# Changing a minibinder against a *Microcystis* DNA polymerase

The target was a DNA-directed DNA polymerase from *Microcystis aeruginosa*, possibly a single domain of it.

Target sequence: MAFCQRGSPVIPNLAQSAFQMADSLRTGDAASTIEICRGLIQRNIHPLEILGALVAQCERWLKVRAALDAGKADRNEIAAFAGIANPNQIYYLSQEVASLEFKHLSGFLVALHDLQHQCKRGLERERLPLKLAVLASFRGS

Starting minibinder: MSKLMKDVLELIKEGVKVAEEDRELFNTKIDIAIFAAKFLDLKEKEEAIKLLEKVEKKYGLSEKLKKLLEKVKEKYEKERQ

Predicted structure:
Amino acid sequence: MAFCQRGSPVIPNLAQSAFQMADSLRTGDAASTIEICRGLIQRNIHPLEILGALVAQCERWLKVRAALDAGKADRNEIAAFAGIANPNQIYYLSQEVASLEFKHLSGFLVALHDLQHQCKRGLERERLPLKLAVLASFRGS
Amino acid sequence: MSKLMKDVLELIKEGVKVAEEDRELFNTKIDIAIFAAKFLDLKEKEEAIKLLEKVEKKYGLSEKLKKLLEKVKEKYEKERQ
Repeated sequence: MAFCQRGSPVIPNLAQSAFQMADSLRTGDAASTIEICRGLIQRNIHPLEILGALVAQCERWLKVRAALDAGKADRNEIAAFAGIANPNQIYYLSQEVASLEFKHLSGFLVALHDLQHQCKRGLERERLPLKLAVLASFRGS
Repeated sequence: MSKLMKDVLELIKEGVKVAEEDRELFNTKIDIAIFAAKFLDLKEKEEAIKLLEKVEKKYGLSEKLKKLLEKVKEKYEKERQ
């Protein structure tokens, strides 16, 4: 995302930013993770909303991974198993999780829950971007 | 044992480890385990249901999780018939 293009940052809506940020975390792109998260914090989006959106995306990945692990290959069947209304999303979700194991996604979810807990106990919002970037740097095994 | 069953068992084990200290994490891991158990074959689904019932008895489940587990049990019964 080109935040400095034309002298002003472009800050996507929460849903689009959460998808892009989750994708940057998945691929180990700490710089993009920081940039997107800082943009949301500057717009006064609550840290728990940011983390909630990331949790939701991770859960979508886990559901698709579970369907694939159960041997489902048909997009309509996978969508039905995962509770995803639009089967066209399965094409992209399947590609995104193709090289990930269910255990890696579960570990990522645990880390996001830990950050939610820290935020509820007073983690300053300005610290969230770097905390998330650490997750991108450790991508999992 | 299937790859999916290994994942279900690991989620339950990890959830139980934190069942008294972090109810939100427990709920999330058990939620995903119940979801994944829905897609297990008949024999493994029965095993997962029995384990989840033990978790319910020992640690309790939220009303949401109880309802989700009931849906998995209903699917199991339909498939068994």

Nothing here was measured: structures and outcomes alike are computed predictions.

## Step 1. Lys29→Asp/Phe35→Asp

The calculation strongly disfavored Lys29→Asp/Phe35→Asp relative to the starting design, the first incumbent. In the binder's second helix, Lys29 had hydrogen-bonded to target Ser106, and Phe35 had rested against target Lys63 and Phe81. The variant could not be placed reliably. Short, charged aspartates probably reproduced neither lysine's reach nor the ring's nonpolar surface, but their effects could not be separated.

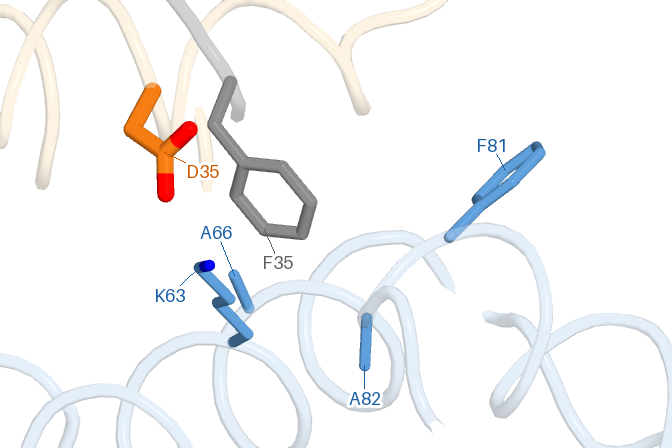
Phe35→Asp near target Lys63, Ala66 and Phe81, with the old side chain gray, the new one orange and target residues blue. In every panel, a dashed line is a polar contact in that particular model; the text follows the consensus of the predictions, so the two can differ.

## Step 2. Phe35→Ala

Phe35→Ala was predicted to bind far worse, and its position on the target became uncertain. Alanine removed the ring without adding charge, suggesting that the nonpolar bulk against target Lys63 and Phe81 mattered in itself.

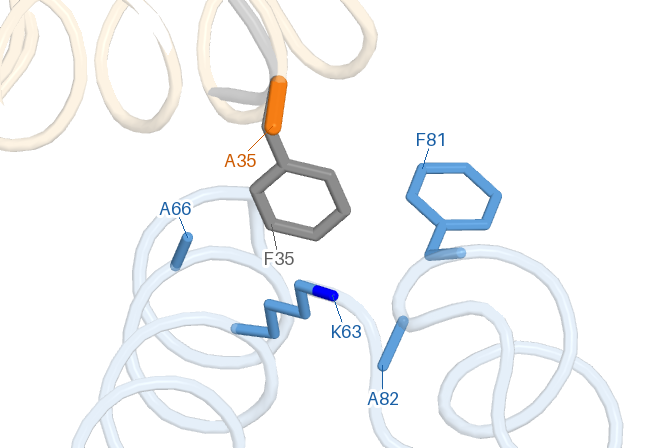
Phe35→Ala laid onto the incumbent's pose, near target Lys63, Ala66 and Phe81.

## Step 3. Glu14→Asp

Glu14→Asp was computed to be about neutral. In the binder's first helix, Glu14 had only grazed target Ser106, and the shorter aspartate made no lasting contact. So marginal an interaction apparently contributed little, and the incumbent stayed.

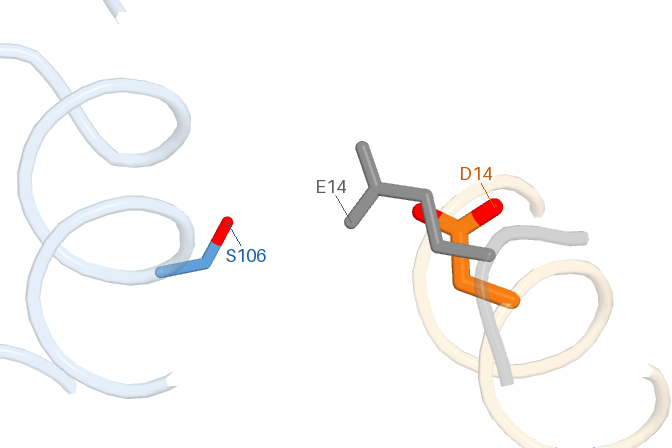
Glu14→Asp beside target Ser106.

## Step 4. Leu11→Tyr

Leu11→Tyr was predicted to impair binding. Leucine, in the binder's first helix, had lain against target Phe102, whereas the tyrosine variant had no dependable binding geometry. A larger, rigid ring with a hydroxyl may have fitted poorly where a compact aliphatic group had sat.

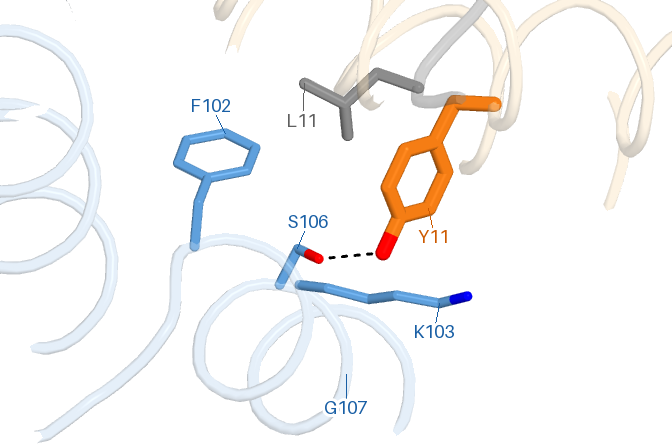
Leu11→Tyr near target Phe102, Lys103 and Ser106.

## Step 5. Phe35→Gln

The calculation disfavored Phe35→Gln, which yielded no trustworthy arrangement of the complex. Glutamine offered more length than alanine, but its polar amide was probably a poor partner for target Phe81 and the hydrocarbon stem of target Lys63.

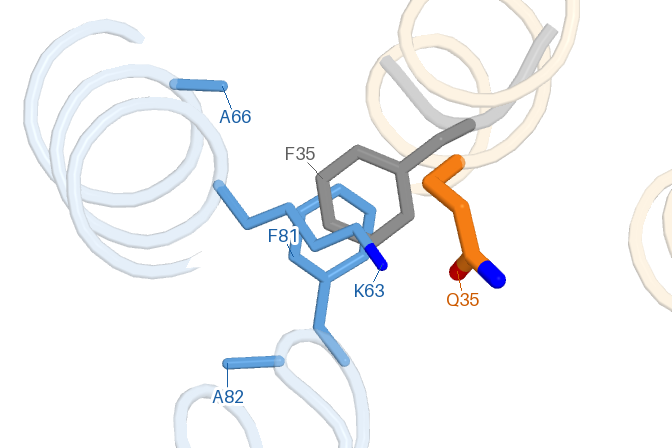
Phe35→Gln near target Lys63, Ala66 and Phe81.

## Step 6. Leu11→Trp/Lys29→Arg

Leu11→Trp/Lys29→Arg was predicted to bind worse. With the complex now poorly defined, neither the packing on target Phe102 nor the hydrogen bond to target Ser106 could be confirmed. The result agreed with step 4 in suggesting that large rings did not suit binder position 11, although arginine may also have contributed.

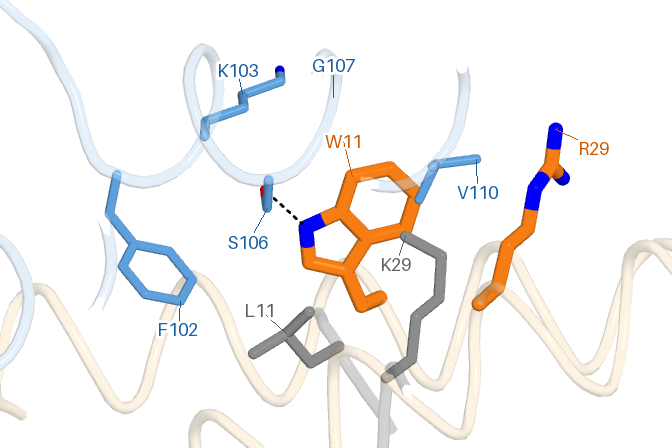
Leu11→Trp/Lys29→Arg near target Phe102, Ser106 and Val110.

## Step 7. Glu10→Val/Leu51→Met

Glu10→Val/Leu51→Met was computed to be favorable and became the incumbent. Glu10, in the binder's first helix, had brushed target Lys103, while valine made no persistent contact. Position 51, in the third helix, had no stable target contact before or after. Elsewhere, binder Glu24 gained packing against target His113. The effect may have been indirect, and neither change could be credited alone.

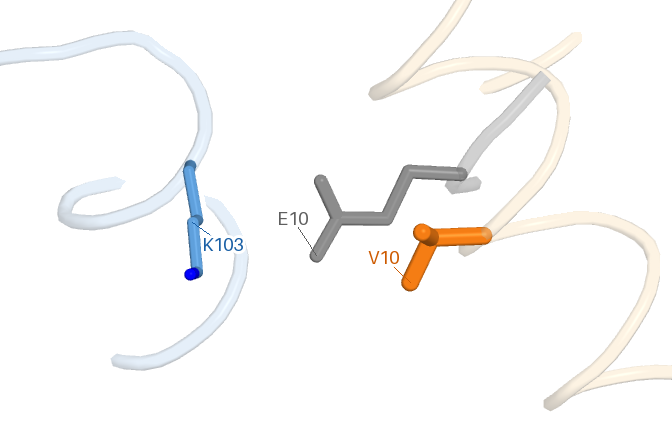
Glu10→Val beside target Lys103.

## Step 8. Phe35→Trp

Phe35→Trp was predicted to bind worse than the new incumbent, in which Phe35 met target Lys63 and Ala66. Tryptophan kept those partners and added target Leu62 and Phe81. Binder Lys3 also reached target Asp69, but binder Thr28 left target Leu109. The bulkier ring may have gained local contact at the expense of the fit farther along the helix.

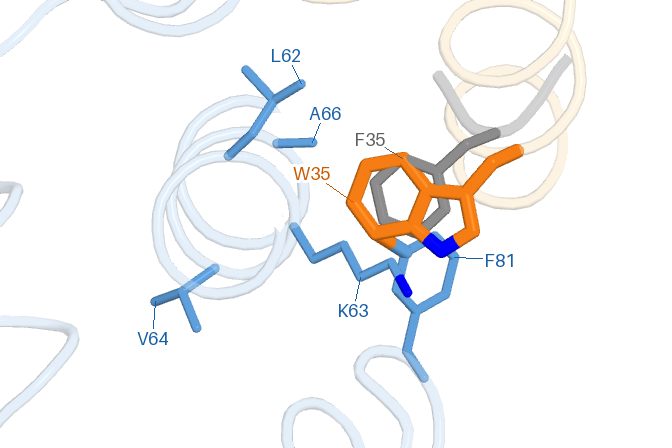
Phe35→Trp among target Leu62, Lys63, Ala66 and Phe81.

## Step 9. Asp22→Glu

The calculation strongly disfavored Asp22→Glu. Asp22, in the loop between the binder's first two helices, had made only glancing contact with target His113, yet the variant lost any well-defined placement. That contact hardly explained so large an effect. Aspartate often stabilizes turns and helix starts, so the extra methylene may have disturbed the loop.

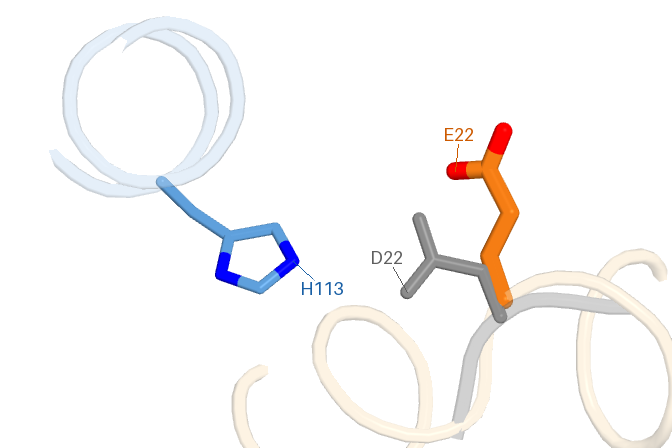
Asp22→Glu laid onto the incumbent's pose, beside target His113.

## Step 10. Lys3→Ile/Asp7→Ala

Lys3→Ile/Asp7→Ala was predicted to impair binding severely. In the incumbent's first helix, Lys3 had skimmed target Glu101, and Asp7 had leaned on target Phe102 and Lys103. No reliable complex emerged for the variant. Removing charges that complemented nearby target residues was a plausible cause, though either change might have dominated.

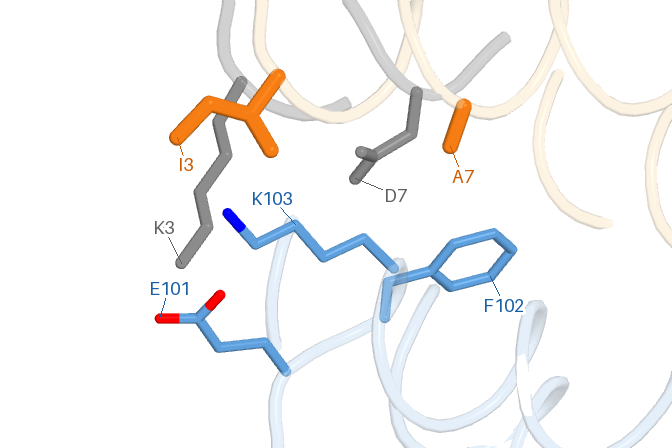
Lys3→Ile/Asp7→Ala near target Glu101, Phe102 and Lys103.

## Step 11. Phe35→Met

Phe35→Met left predicted binding essentially unchanged, and the incumbent was retained. Methionine kept target Lys63 and exchanged Ala66 for Leu62 and Phe102. Binder Glu24, Thr28 and Ile32 gained contacts with target His117, Val110 and Ser106, respectively. In return, binder Glu24 and Leu25 left target His113, and the salt bridge from Glu24 to target Lys120 disappeared. A long, flexible, nonpolar chain could apparently stand in for the ring.

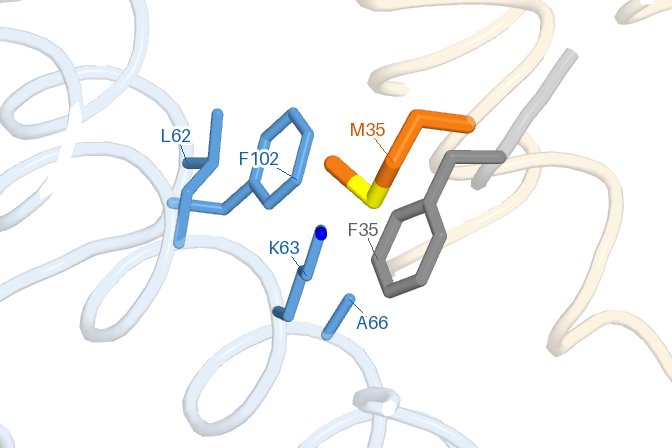
Phe35→Met among target Leu62, Lys63, Ala66 and Phe102.

## Step 12. Leu4→Glu/Ile32→Met

Leu4→Glu/Ile32→Met was computed to be highly unfavorable. Both original binder residues had contacted target Phe102, and Ile32, in the second helix, also met target Leu62 and Leu109. How the variant would sit was unresolved. A carboxylate beside this hydrophobic patch may have been costly, as may the loss of isoleucine's branched shape.

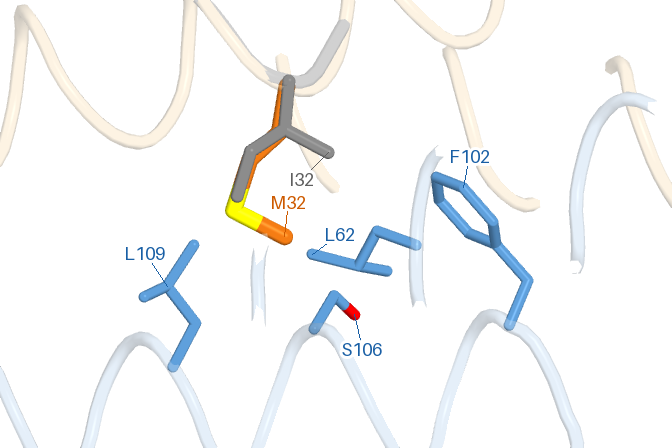
Ile32→Met laid onto the incumbent's pose, near target Leu62, Phe102 and Leu109.

## Step 13. Ile32→Val

Ile32→Val was predicted to bind worse. Valine, one carbon smaller, still touched target Phe102 and Leu109 but no longer reached Leu62. Binder Glu24 also lost target His113, and binder Phe39 lost target Ala67. Isoleucine's full length seemed necessary to fill the patch.

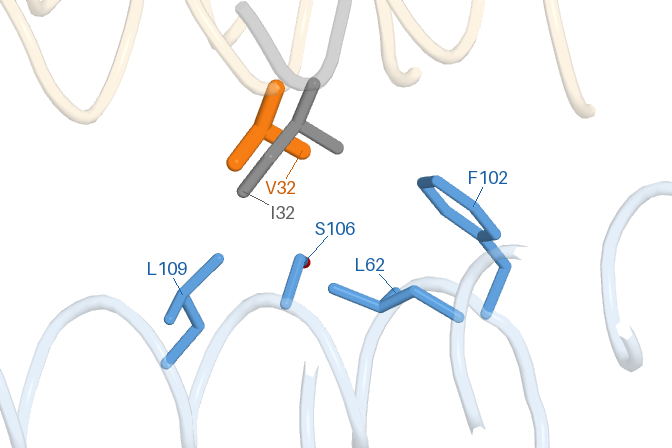
Ile32→Val near target Leu62, Phe102 and Leu109.

## Step 14. Phe35→Leu

The calculation disfavored Phe35→Leu. Leucine retained target Lys63 and traded Ala66 for Leu62. Binder Glu24 lost both target His113 and its salt bridge to target Lys120, while binder Thr28 lost target Leu109. Since methionine had been tolerated, reach and shape probably mattered alongside hydrophobicity.

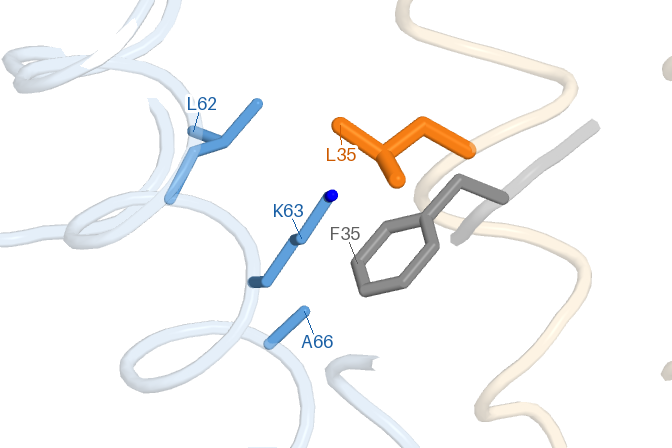
Phe35→Leu near target Leu62, Lys63 and Ala66.

## Step 15. Val18→Ile

Val18→Ile was predicted to improve binding greatly and was carried forward. Neither side chain at this first-helix position held a contact with the target, but the binder settled differently. Its Lys3 formed a salt bridge with target Asp69, and its Asp22 hydrogen-bonded to target His113, while its Phe35 left target Ala66 and its Phe39 left target Phe81. The extra carbon may have adjusted packing within the binder and thus the surface it presented.

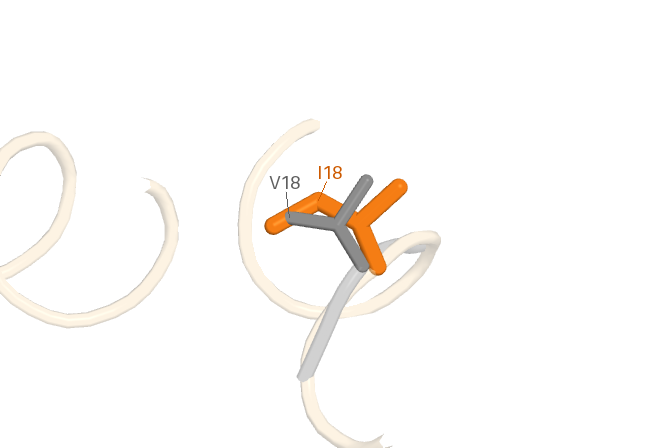
Val18→Ile with the old binder laid onto the new pose, and no target residue close enough to be drawn.

## Step 16. Phe39→Val

Phe39→Val was computed to be strongly unfavorable. Phe39, in the binder's second helix, had covered target Ala67, Ala70, Ala73, Glu77 and Ile78. Valine instead met target Ala66, Ala70 and Phe81 as the binder shifted. Binder Lys3 switched its salt bridge from target Asp69 to Glu101, and binder Leu4 moved from target Ala66 to Phe102. Valine was probably too short to engage the region around target Ala73 and Glu77.

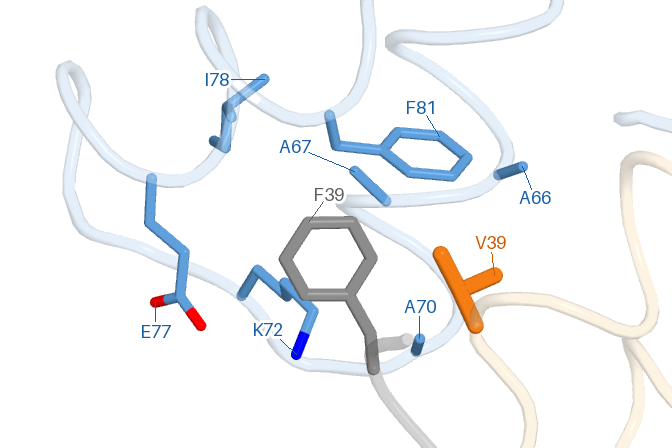
Phe39→Val near target Ala66, Ala70, Glu77 and Phe81.

## Step 17. Phe39→Lys

Phe39→Lys was favored by the calculation and replaced the incumbent. Lysine gave up much of the ring's packing but lay along target Ala70 and Lys72, hydrogen-bonded to the backbone of that loop lysine, and formed a salt bridge with target Glu77. The binder moved again: its Asp22 gained target His117 and its Leu25 gained target Leu109 and Val110, while its Lys3 and Leu4 lost target Asp69 and Ala66, respectively. A long nonpolar stem with a positive tip appeared to suit this partly polar edge.

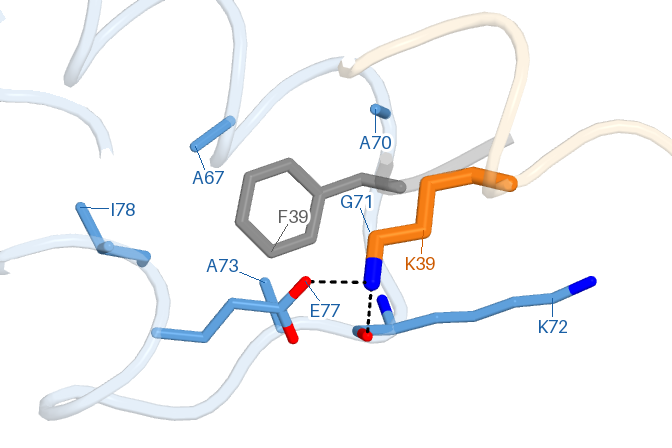
Phe39→Lys near target Ala70, Lys72 and Glu77.

## The resulting design

The best design overall combined Glu10→Val, Val18→Ile, Phe39→Lys and Leu51→Met. It was predicted to bind far better than the starting design, with a confidently modelled interface.

Final sequence: MSKLMKDVLVLIKEGVKIAEEDRELFNTKIDIAIFAAKKLDLKEKEEAIKMLEKVEKKYGLSEKLKKLLEKVKEKYEKERQ

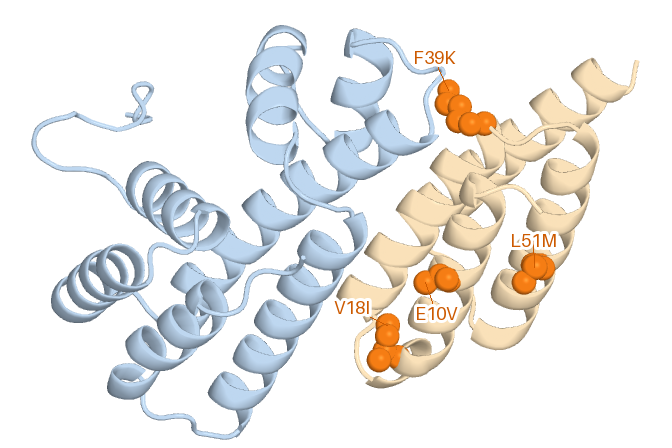
The final complex, with the target pale blue, the binder pale orange and side chains that differ from the start as orange spheres.

## What this target wants from a binder

The predictions favored a closely fitted hydrophobic center. In the final model, binder Ile32 contacted target Leu62, Lys63, Phe81 and Phe102, binder Leu11 met target Phe102, and binder Phe35 lay against target Ala67, Glu77 and Phe81. Binder Leu4 and Leu25 extended the packing to target Ala70 and to target Leu109, Val110 and His113, respectively. In the poses tested, position 32 preferred isoleucine to valine, position 11 preferred leucine to tyrosine, and position 35 accepted phenylalanine or methionine but disfavored smaller, polar or bulkier replacements.

Around that center, the models placed complementary polar groups. Binder Lys38 and Lys39 paired with target Glu77, and binder Asp31 with target Lys63. Hydrogen bonds joined binder Thr28 to target Glu59, binder Lys29 to target Ser106, and binder Asp22 to target His113 and His117. Of these positions, only 22 and 39 were changed singly, and the calculation argued against lengthening the aspartate at 22 or putting a short valine at 39.

Finally, the predictions favored isoleucine over valine at binder position 18, suggesting that residues behind the interface deserve as much attention as those touching the target.